Side-chain changes in a minibinder against a putative signal-transduction protein from Halobacteria

A helical valine, ringed by hydrophobic binder side chains, marks the site examined here on a putative signal-transduction protein from Halobacteria. The binder has 81 residues and four helices. All structures and binding outcomes below are computed, and none is a measurement.

Target sequence: MRVQKLMTTPVVTVPADASLERAVERMLTERVGSVVLTHDGDPTGILTETDAMHAGVVTDRPFAAIEVRAVASSSLETISPETTVRAAVEQMQRNDVKKLPVVERLELVGLLTVTDIVYAYSDIVSETVDAADRRNRWETDSDRWRLDGR

Starting binder: SERRRRYLRMLEGMNEDEFADVFDRFLEKGGREDSRDTDRNSEAYRALRRVAMEEFRLLKRGEADEFTELFLFFIKYVVLN

Predicted structure:
């Protein structure tokens, strides 16, 4: 199973110089818990609802007065849509992140989250009868696992 | 990793009611951060809850494979972080 099958699309973004108020408004309007920060179209960070609430509590300032780039992490891990879910899980664990922007040919194409992965595990478990088949389906391309599992 | 092992030990120490609370917190927190659209009474949420309880029972019986451990680890990881 590959990242592109599970990733959230379209990706909700805000400019990195936008206010926290703008970002939270986008989260509420688009019904998402995070947004990807961009600069000239390139992903530069991720901001979550939790990040926003934390910033409000610690600064005691209105959301309109806080820039999103000041709140978001300074480093960004990304992943390819062609990467297997197993490799994506390993990257999330290794880098201690819950979300990965999905980039293809320098273009932001999606967002992969731990929640997306947990739901994928549930679907695979519900569809299969044993652990070996279950493991093969999520470790490989789902369209090709029949050849490997045969 | 040490974090994965620590979280699995915490899970192994729980009874089914305690894990059900962890799972309910996972759905609440995941919905707030990843998606706010998911109805907790939806068929998708009920199916996920059923799977989560079965995987937890495998862990308690000493029958968890790596897939089961990763699944449960991610649920606990979301709740704690």
């Amino acid at each position: 199973m590959r990242v592109q099958k599970l990733m959230t699309t379209p990706v909700v973004t805000v400019p990195a110089d936008a206010s926290l108020e703008r970002a939270v408004e986008r989260m509420l309007t688009e019904r998402v818990g995070s947004v990807v920060l961009t600069h000239d179209g390139d992903p530069t960070g991720i901001l979550t609802e939790t990040d926003a609430m934390h910033a409000g509590v610690v600064t005691d300032r209105p959301f309109a007065a806080i820039e999103v780039r000041a709140v978001a992490s300074s480093s960004l891990e990304t992943i390819s849509p062609e990467t297997t879910v197993r490799a994506a899980v390993e990257q999330m664990q290794r880098n201690d992140v819950k979300k990965l922007p999905v980039v293809e040919r320098l273009e932001l194409v999606g967002l992969l989250t731990v929640t997306d992965i947990v739901y994928a595990y549930s679907d695979i478990v519900s569809e299969t009868v044993d652990a070996a088949d279950r493991r093969n389906r999520w470790e490989t391309d789902s369209d090709r696992w029949r050849l490997d599992g045969r | 990793s040490e974090r994965r092992r620590r979280y699995l030990r915490m899970l192994e120490g729980m009874n089914e009611d305690e894990f059900a609370d962890v799972f309910d917190r996972f759905l609440e927190k995941g919905g707030r951060e990843d998606s706010r659209d998911t109805d907790r009474n939806s068929e998708a949420y009920r199916a996920l809850r059923r799977v989560a309880m079965e995987e937890f029972r495998l862990l308690k019986r000493g029958e968890a494979d790596e897939f089961t451990e990763l699944f449960l680890f991610f649920i606990k990881y979301v709740v704690l972080n």

The valine is target V118. Each mutant is built on and compared with the incumbent, the best design so far, and its changes are carried forward only if it ranks higher.

A change is made to the binder: N81Y, at the C-terminus, where the asparagine has a backbone hydrogen bond with target K98. The predicted outcome is much the same binding. Tyrosine keeps that bond, which probably needs no particular side chain, and packs against K98 without evident benefit.

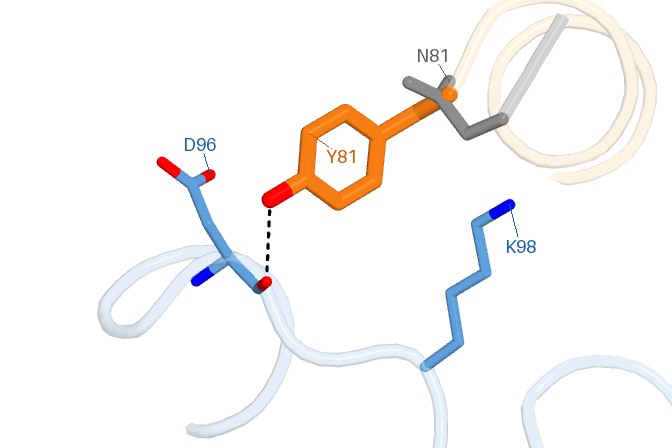
N81Y beside target D96 and K98, with the old side chain gray, the new one orange and target residues blue. These views use one predicted model apiece and draw its polar contacts as dashes; the description keeps to bonds found in a majority of the models.

F26S/Y45F replaces a helix 2 phenylalanine resting on target V118 and a helix 3 tyrosine with no steady target contact. The pair pushes predicted binding downward, and the mutant cannot be placed reliably. Lost hydrophobic cover over V118 is a plausible cause, although the two changes are not separated.

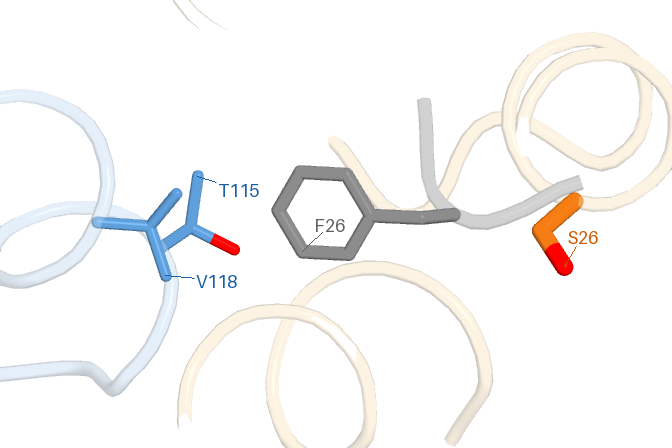
F26S, laid onto the earlier design's pose, near target T115 and V118.

E55W replaces a helix 3 glutamate that forms a salt bridge with target R134. Computed for this mutant: far weaker binding, with no dependable bound structure. Besides lacking the charge, the bulky indole may not fit here.

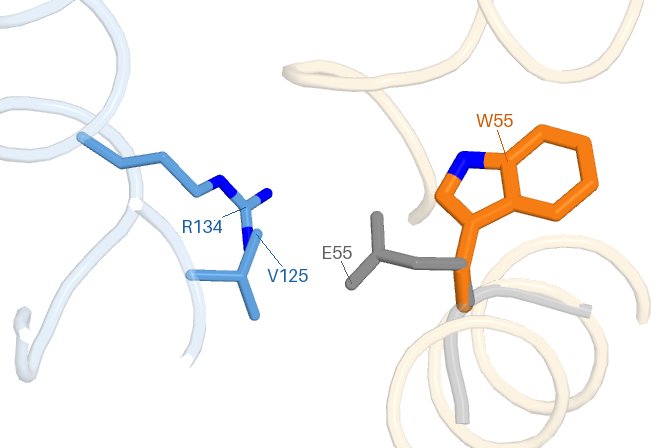
E55W, laid onto the earlier design's pose, near target V125 and R134.

Helix 3 next receives L48E, where leucine packs against target Y119 and S122. The predicted outcome for binding is a decline. The new contacts are uncertain, but partly burying a carboxylate in place of a nonpolar group is probably costly.

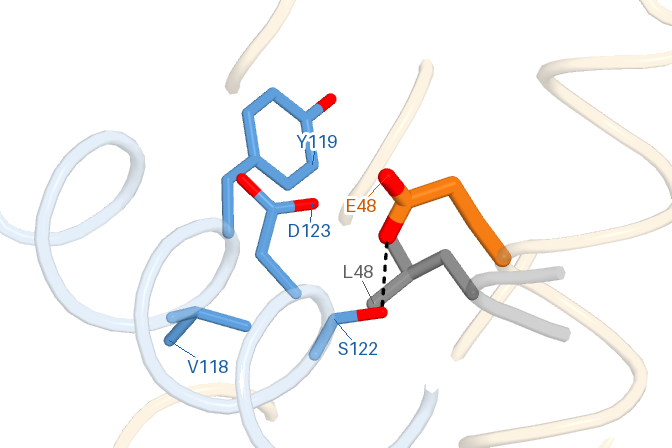
L48E among target V118, Y119, S122 and D123.

Y77H alters a helix 4 tyrosine that hydrogen-bonds to target D96 and leans on K98. Basically, it moves modelled binding nowhere. Histidine only grazes target D96 and V97, suggesting that the tyrosine's contacts add little in this background.

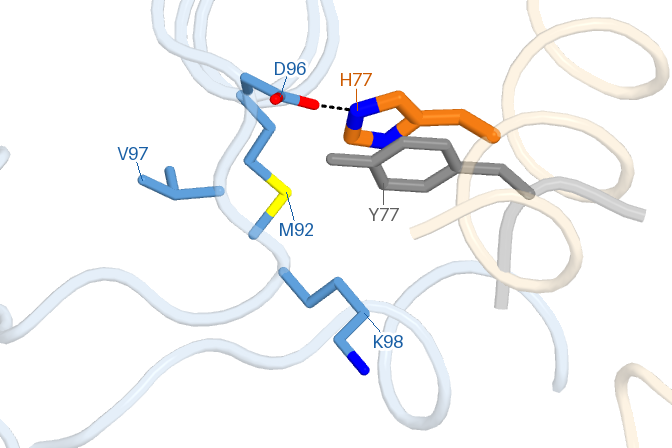
Y77H near target M92, D96, V97 and K98.

R36P/D37L falls in the loop after helix 2. Binder R36 shares a backbone hydrogen bond with target R31, packs against R31 and V32 and pairs with E49, while binder D37 brushes R31. Binding is computed to be weaker, and no reliable pose emerges. Proline removes a charge and a backbone NH and may distort the loop, but the leucine could also contribute.

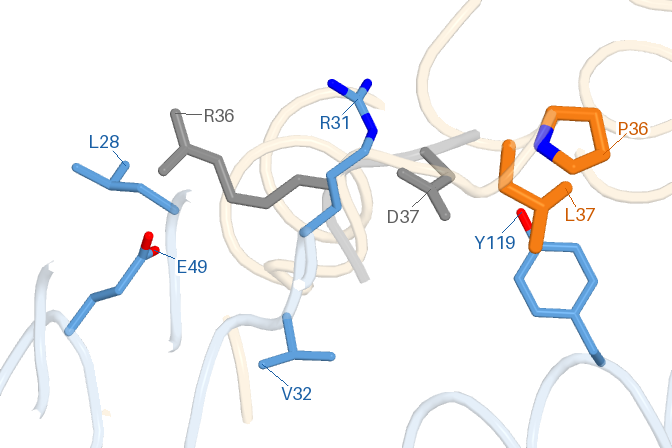
R36P/D37L, laid onto the earlier design's pose, near target R31, V32 and E49.

A change is made in the same loop: S35G, where serine lightly touches target R31 and G33. The predicted outcome is an improvement, and this mutant becomes the incumbent. Glycine itself only skims target R31 and V32, but binder R32 gains a backbone hydrogen bond with target G33 and a salt bridge with E49. The added flexibility probably lets the neighbouring backbone settle against the target.

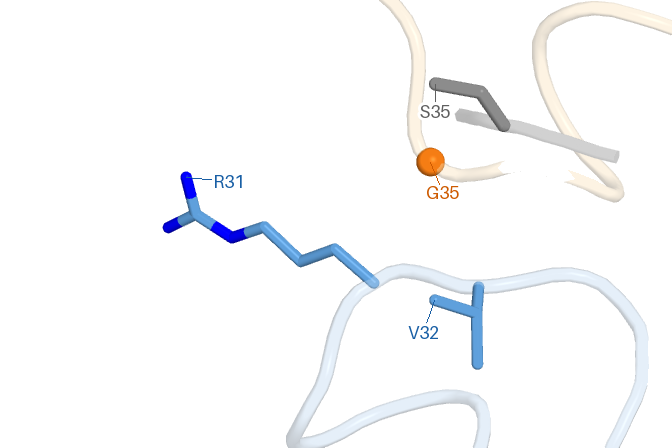
S35G beside target R31 and V32.

F74L alters a helix 4 residue seated among target V89, V114, I117 and V118. It pushes predicted binding upward and is kept. Leucine meets the same residues, and may fit this aliphatic patch better than a rigid ring. Elsewhere, binder S1, E33 and D34 gain hydrogen bonds to target Q93, K99 and T115, respectively, while binder R32 loses its backbone bond.

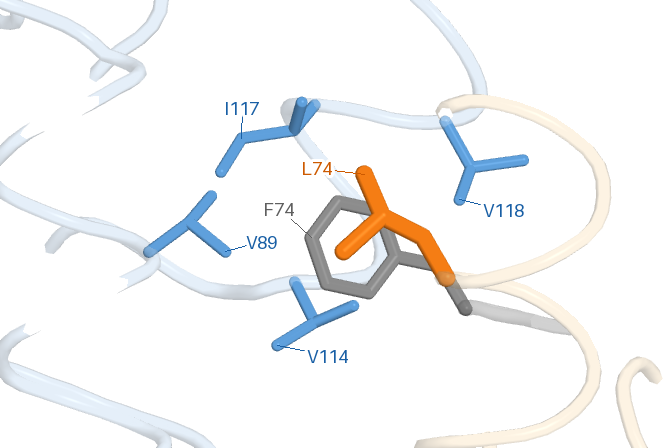
F74L among target V89, V114, I117 and V118.

F67D replaces a helix 4 phenylalanine packed against target Y121, R135, W138 and E139. Computed for this mutant: tighter binding, making it the incumbent. Aspartate lies against target W145, while binder E55 and D65 lose their salt bridges with target R134 and R135. These contacts do not explain the gain.

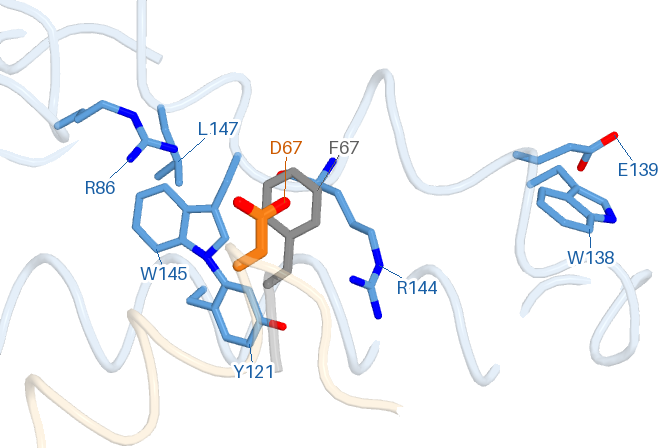
F67D with target residues including R86, Y121, W138, E139 and W145.

Helix 4 then receives F71Y, at a ring lying on target V118 and Y121. The predicted outcome for binding is no real difference. Tyrosine retains both contacts, so the ring appears to do the packing, with the hydroxyl merely tolerated.

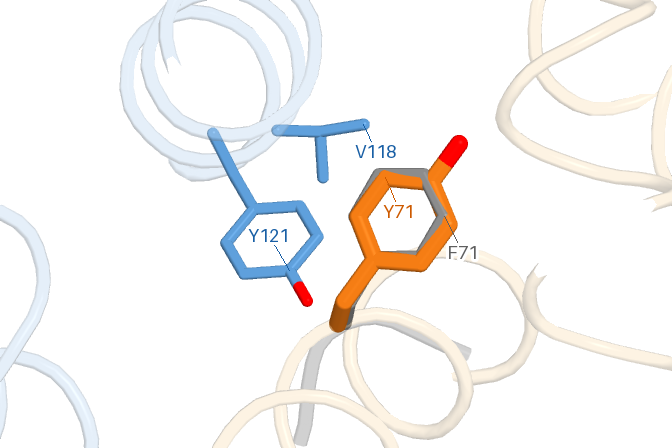
F71Y beside target V118 and Y121.

R4E/L27F replaces a helix 1 arginine close to the like-charged target R86 and a helix 2 leucine that just reaches target Y119. Together they move modelled binding upward, and both are carried forward. Binder E4 forms a salt bridge with R86 as binder E66 loses its own, while binder F27 remains at the fringe of Y119. Turning repulsion into attraction is the likelier explanation, though neither change is tested alone.

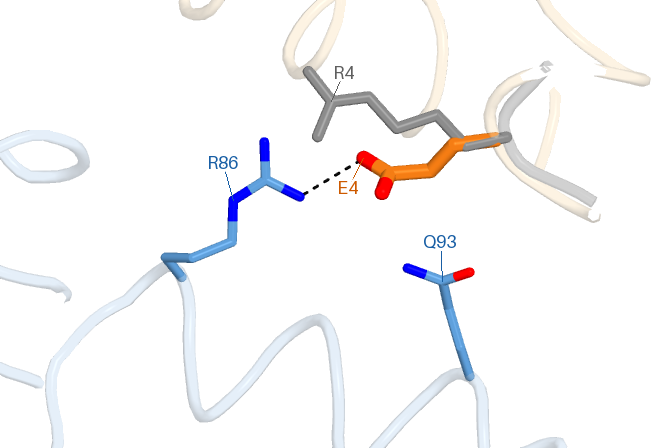
R4E near target R86 and Q93.

E55Q neutralises a glutamate that now packs against target Y121 and hydrogen-bonds to it. Computed binding is essentially unaltered. Glutamine preserves both interactions, which suggests that the earlier tryptophan suffers more from bulk than from lost charge, although the backgrounds differ.

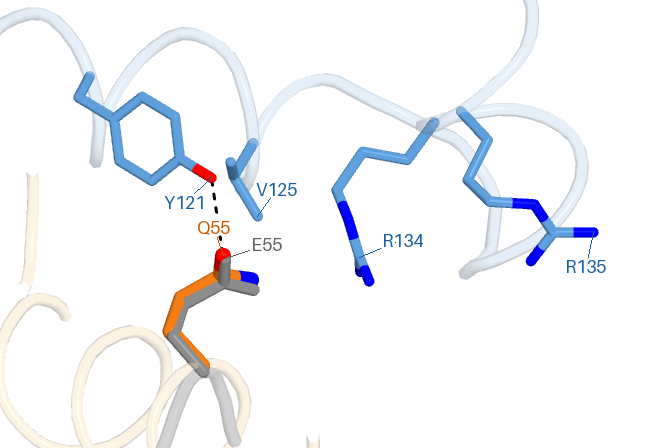
E55Q near target Y121, V125, R134 and R135.

A change is made in helix 1: R3K, where arginine forms a salt bridge with target D96. The predicted outcome is a tie with the incumbent. Lysine makes the same bridge, so either positive group seems to serve.

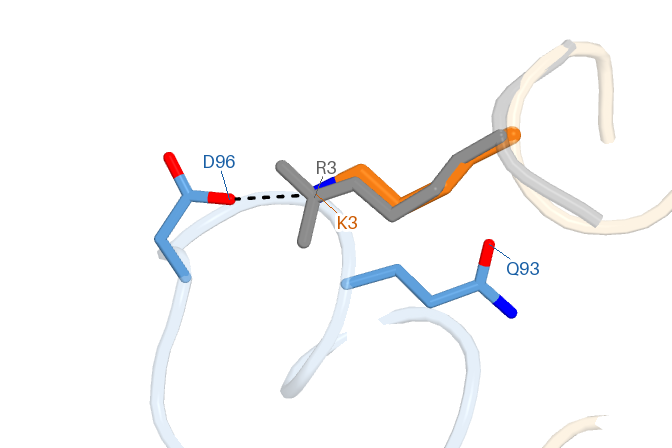
R3K beside target Q93 and D96.

D65W alters a loop residue that no longer has a consistent target partner. Basically, it leaves predicted binding where it is. Tryptophan packs against target A131 and R135, but binder D34 and R36 lose hydrogen bonds to target T115, perhaps cancelling any benefit.

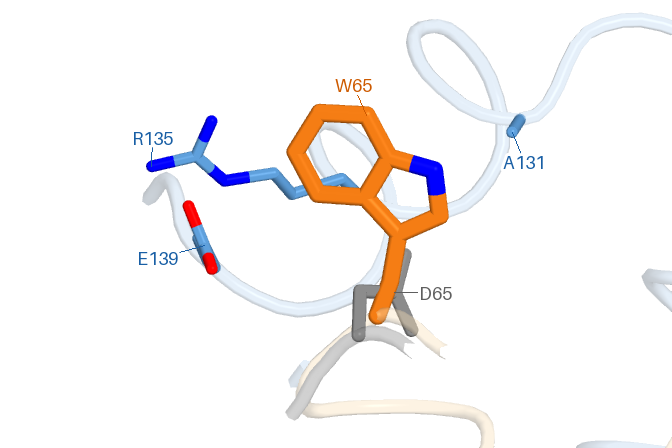
D65W near target A131, R135 and E139.

F27I revisits the binder position in glancing contact with target Y119. Computed for this mutant: about the same binding. Isoleucine touches Y119 just as lightly, consistent with a peripheral position that has no special need for a ring.

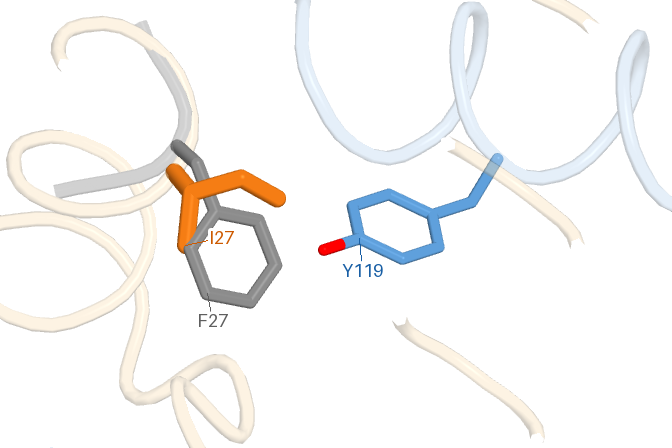
F27I beside target Y119.

Two changes are made in helix 4: L70V/I75V, where leucine contacts target R86 and V89 and isoleucine contacts V118. The predicted outcome is little different from the incumbent's. Binder V70 retains only V89, and binder V75 scarcely reaches V118, so modest trimming appears tolerable here.

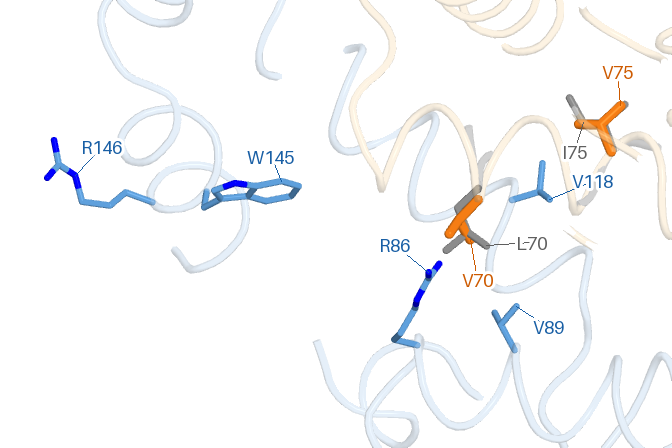
L70V/I75V with target residues including R86, V89 and V118.

F26Q replaces the phenylalanine covering target T115 and V118. It pushes predicted binding sharply downward. Glutamine finds no lasting contact, and binder D34 and R36 lose hydrogen bonds to target T113 and T115, respectively. Read alongside the serine-containing mutant, this suggests that the hydrophobic ring anchors helix 2 and helps position the following loop.

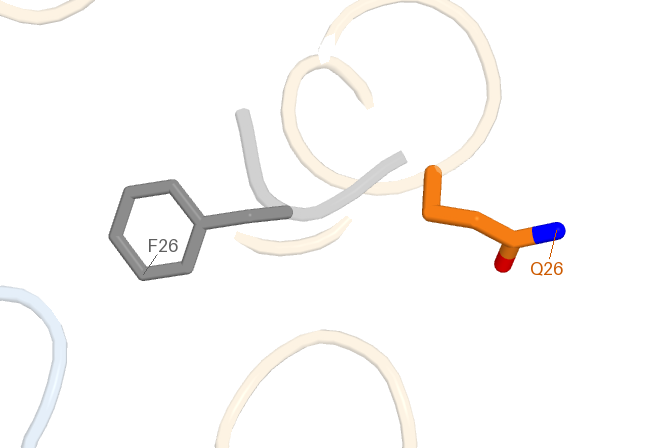
F26Q, with the old binder laid onto the new pose and no target residue near enough to draw.

The best design overall carries R4E/L27F/S35G/F67D/F74L. It is predicted to bind far better than the starting binder, with a confidently modelled interface.

Final binder: SERERRYLRMLEGMNEDEFADVFDRFFEKGGREDGRDTDRNSEAYRALRRVAMEEFRLLKRGEADEDTELFLFLIKYVVLN

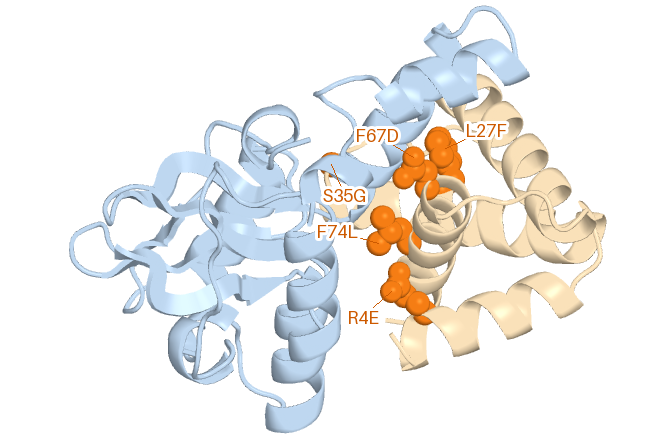
The final complex, with the target pale blue, the binder pale orange and side chains that differ from the start as orange spheres.

The predictions favor a hydrophobic centre over target V89, V114, I117, V118, Y119 and Y121. On the binder, this means phenylalanine at 26, leucine at 48, leucine rather than phenylalanine at 74, and either phenylalanine or tyrosine at 71. Valines suffice at 70 and 75. More hydrophobic surface is not always preferred, since aspartate outranks phenylalanine at 67.

Around that centre, the predictions favor complementary charges: arginine or lysine at binder 3 facing target D96, probably glutamate at binder 4 facing target R86, and binder E33 and D34, neither varied here, facing target K98 and K99. Glycine suits binder 35, and glutamate or glutamine suits 55. Extra aromatic contacts at binder 65 and 81 bring no computed advantage. The changes to avoid are a polar residue at 26, a negative charge at 48, tryptophan at 55, and proline at 36 combined with leucine at 37.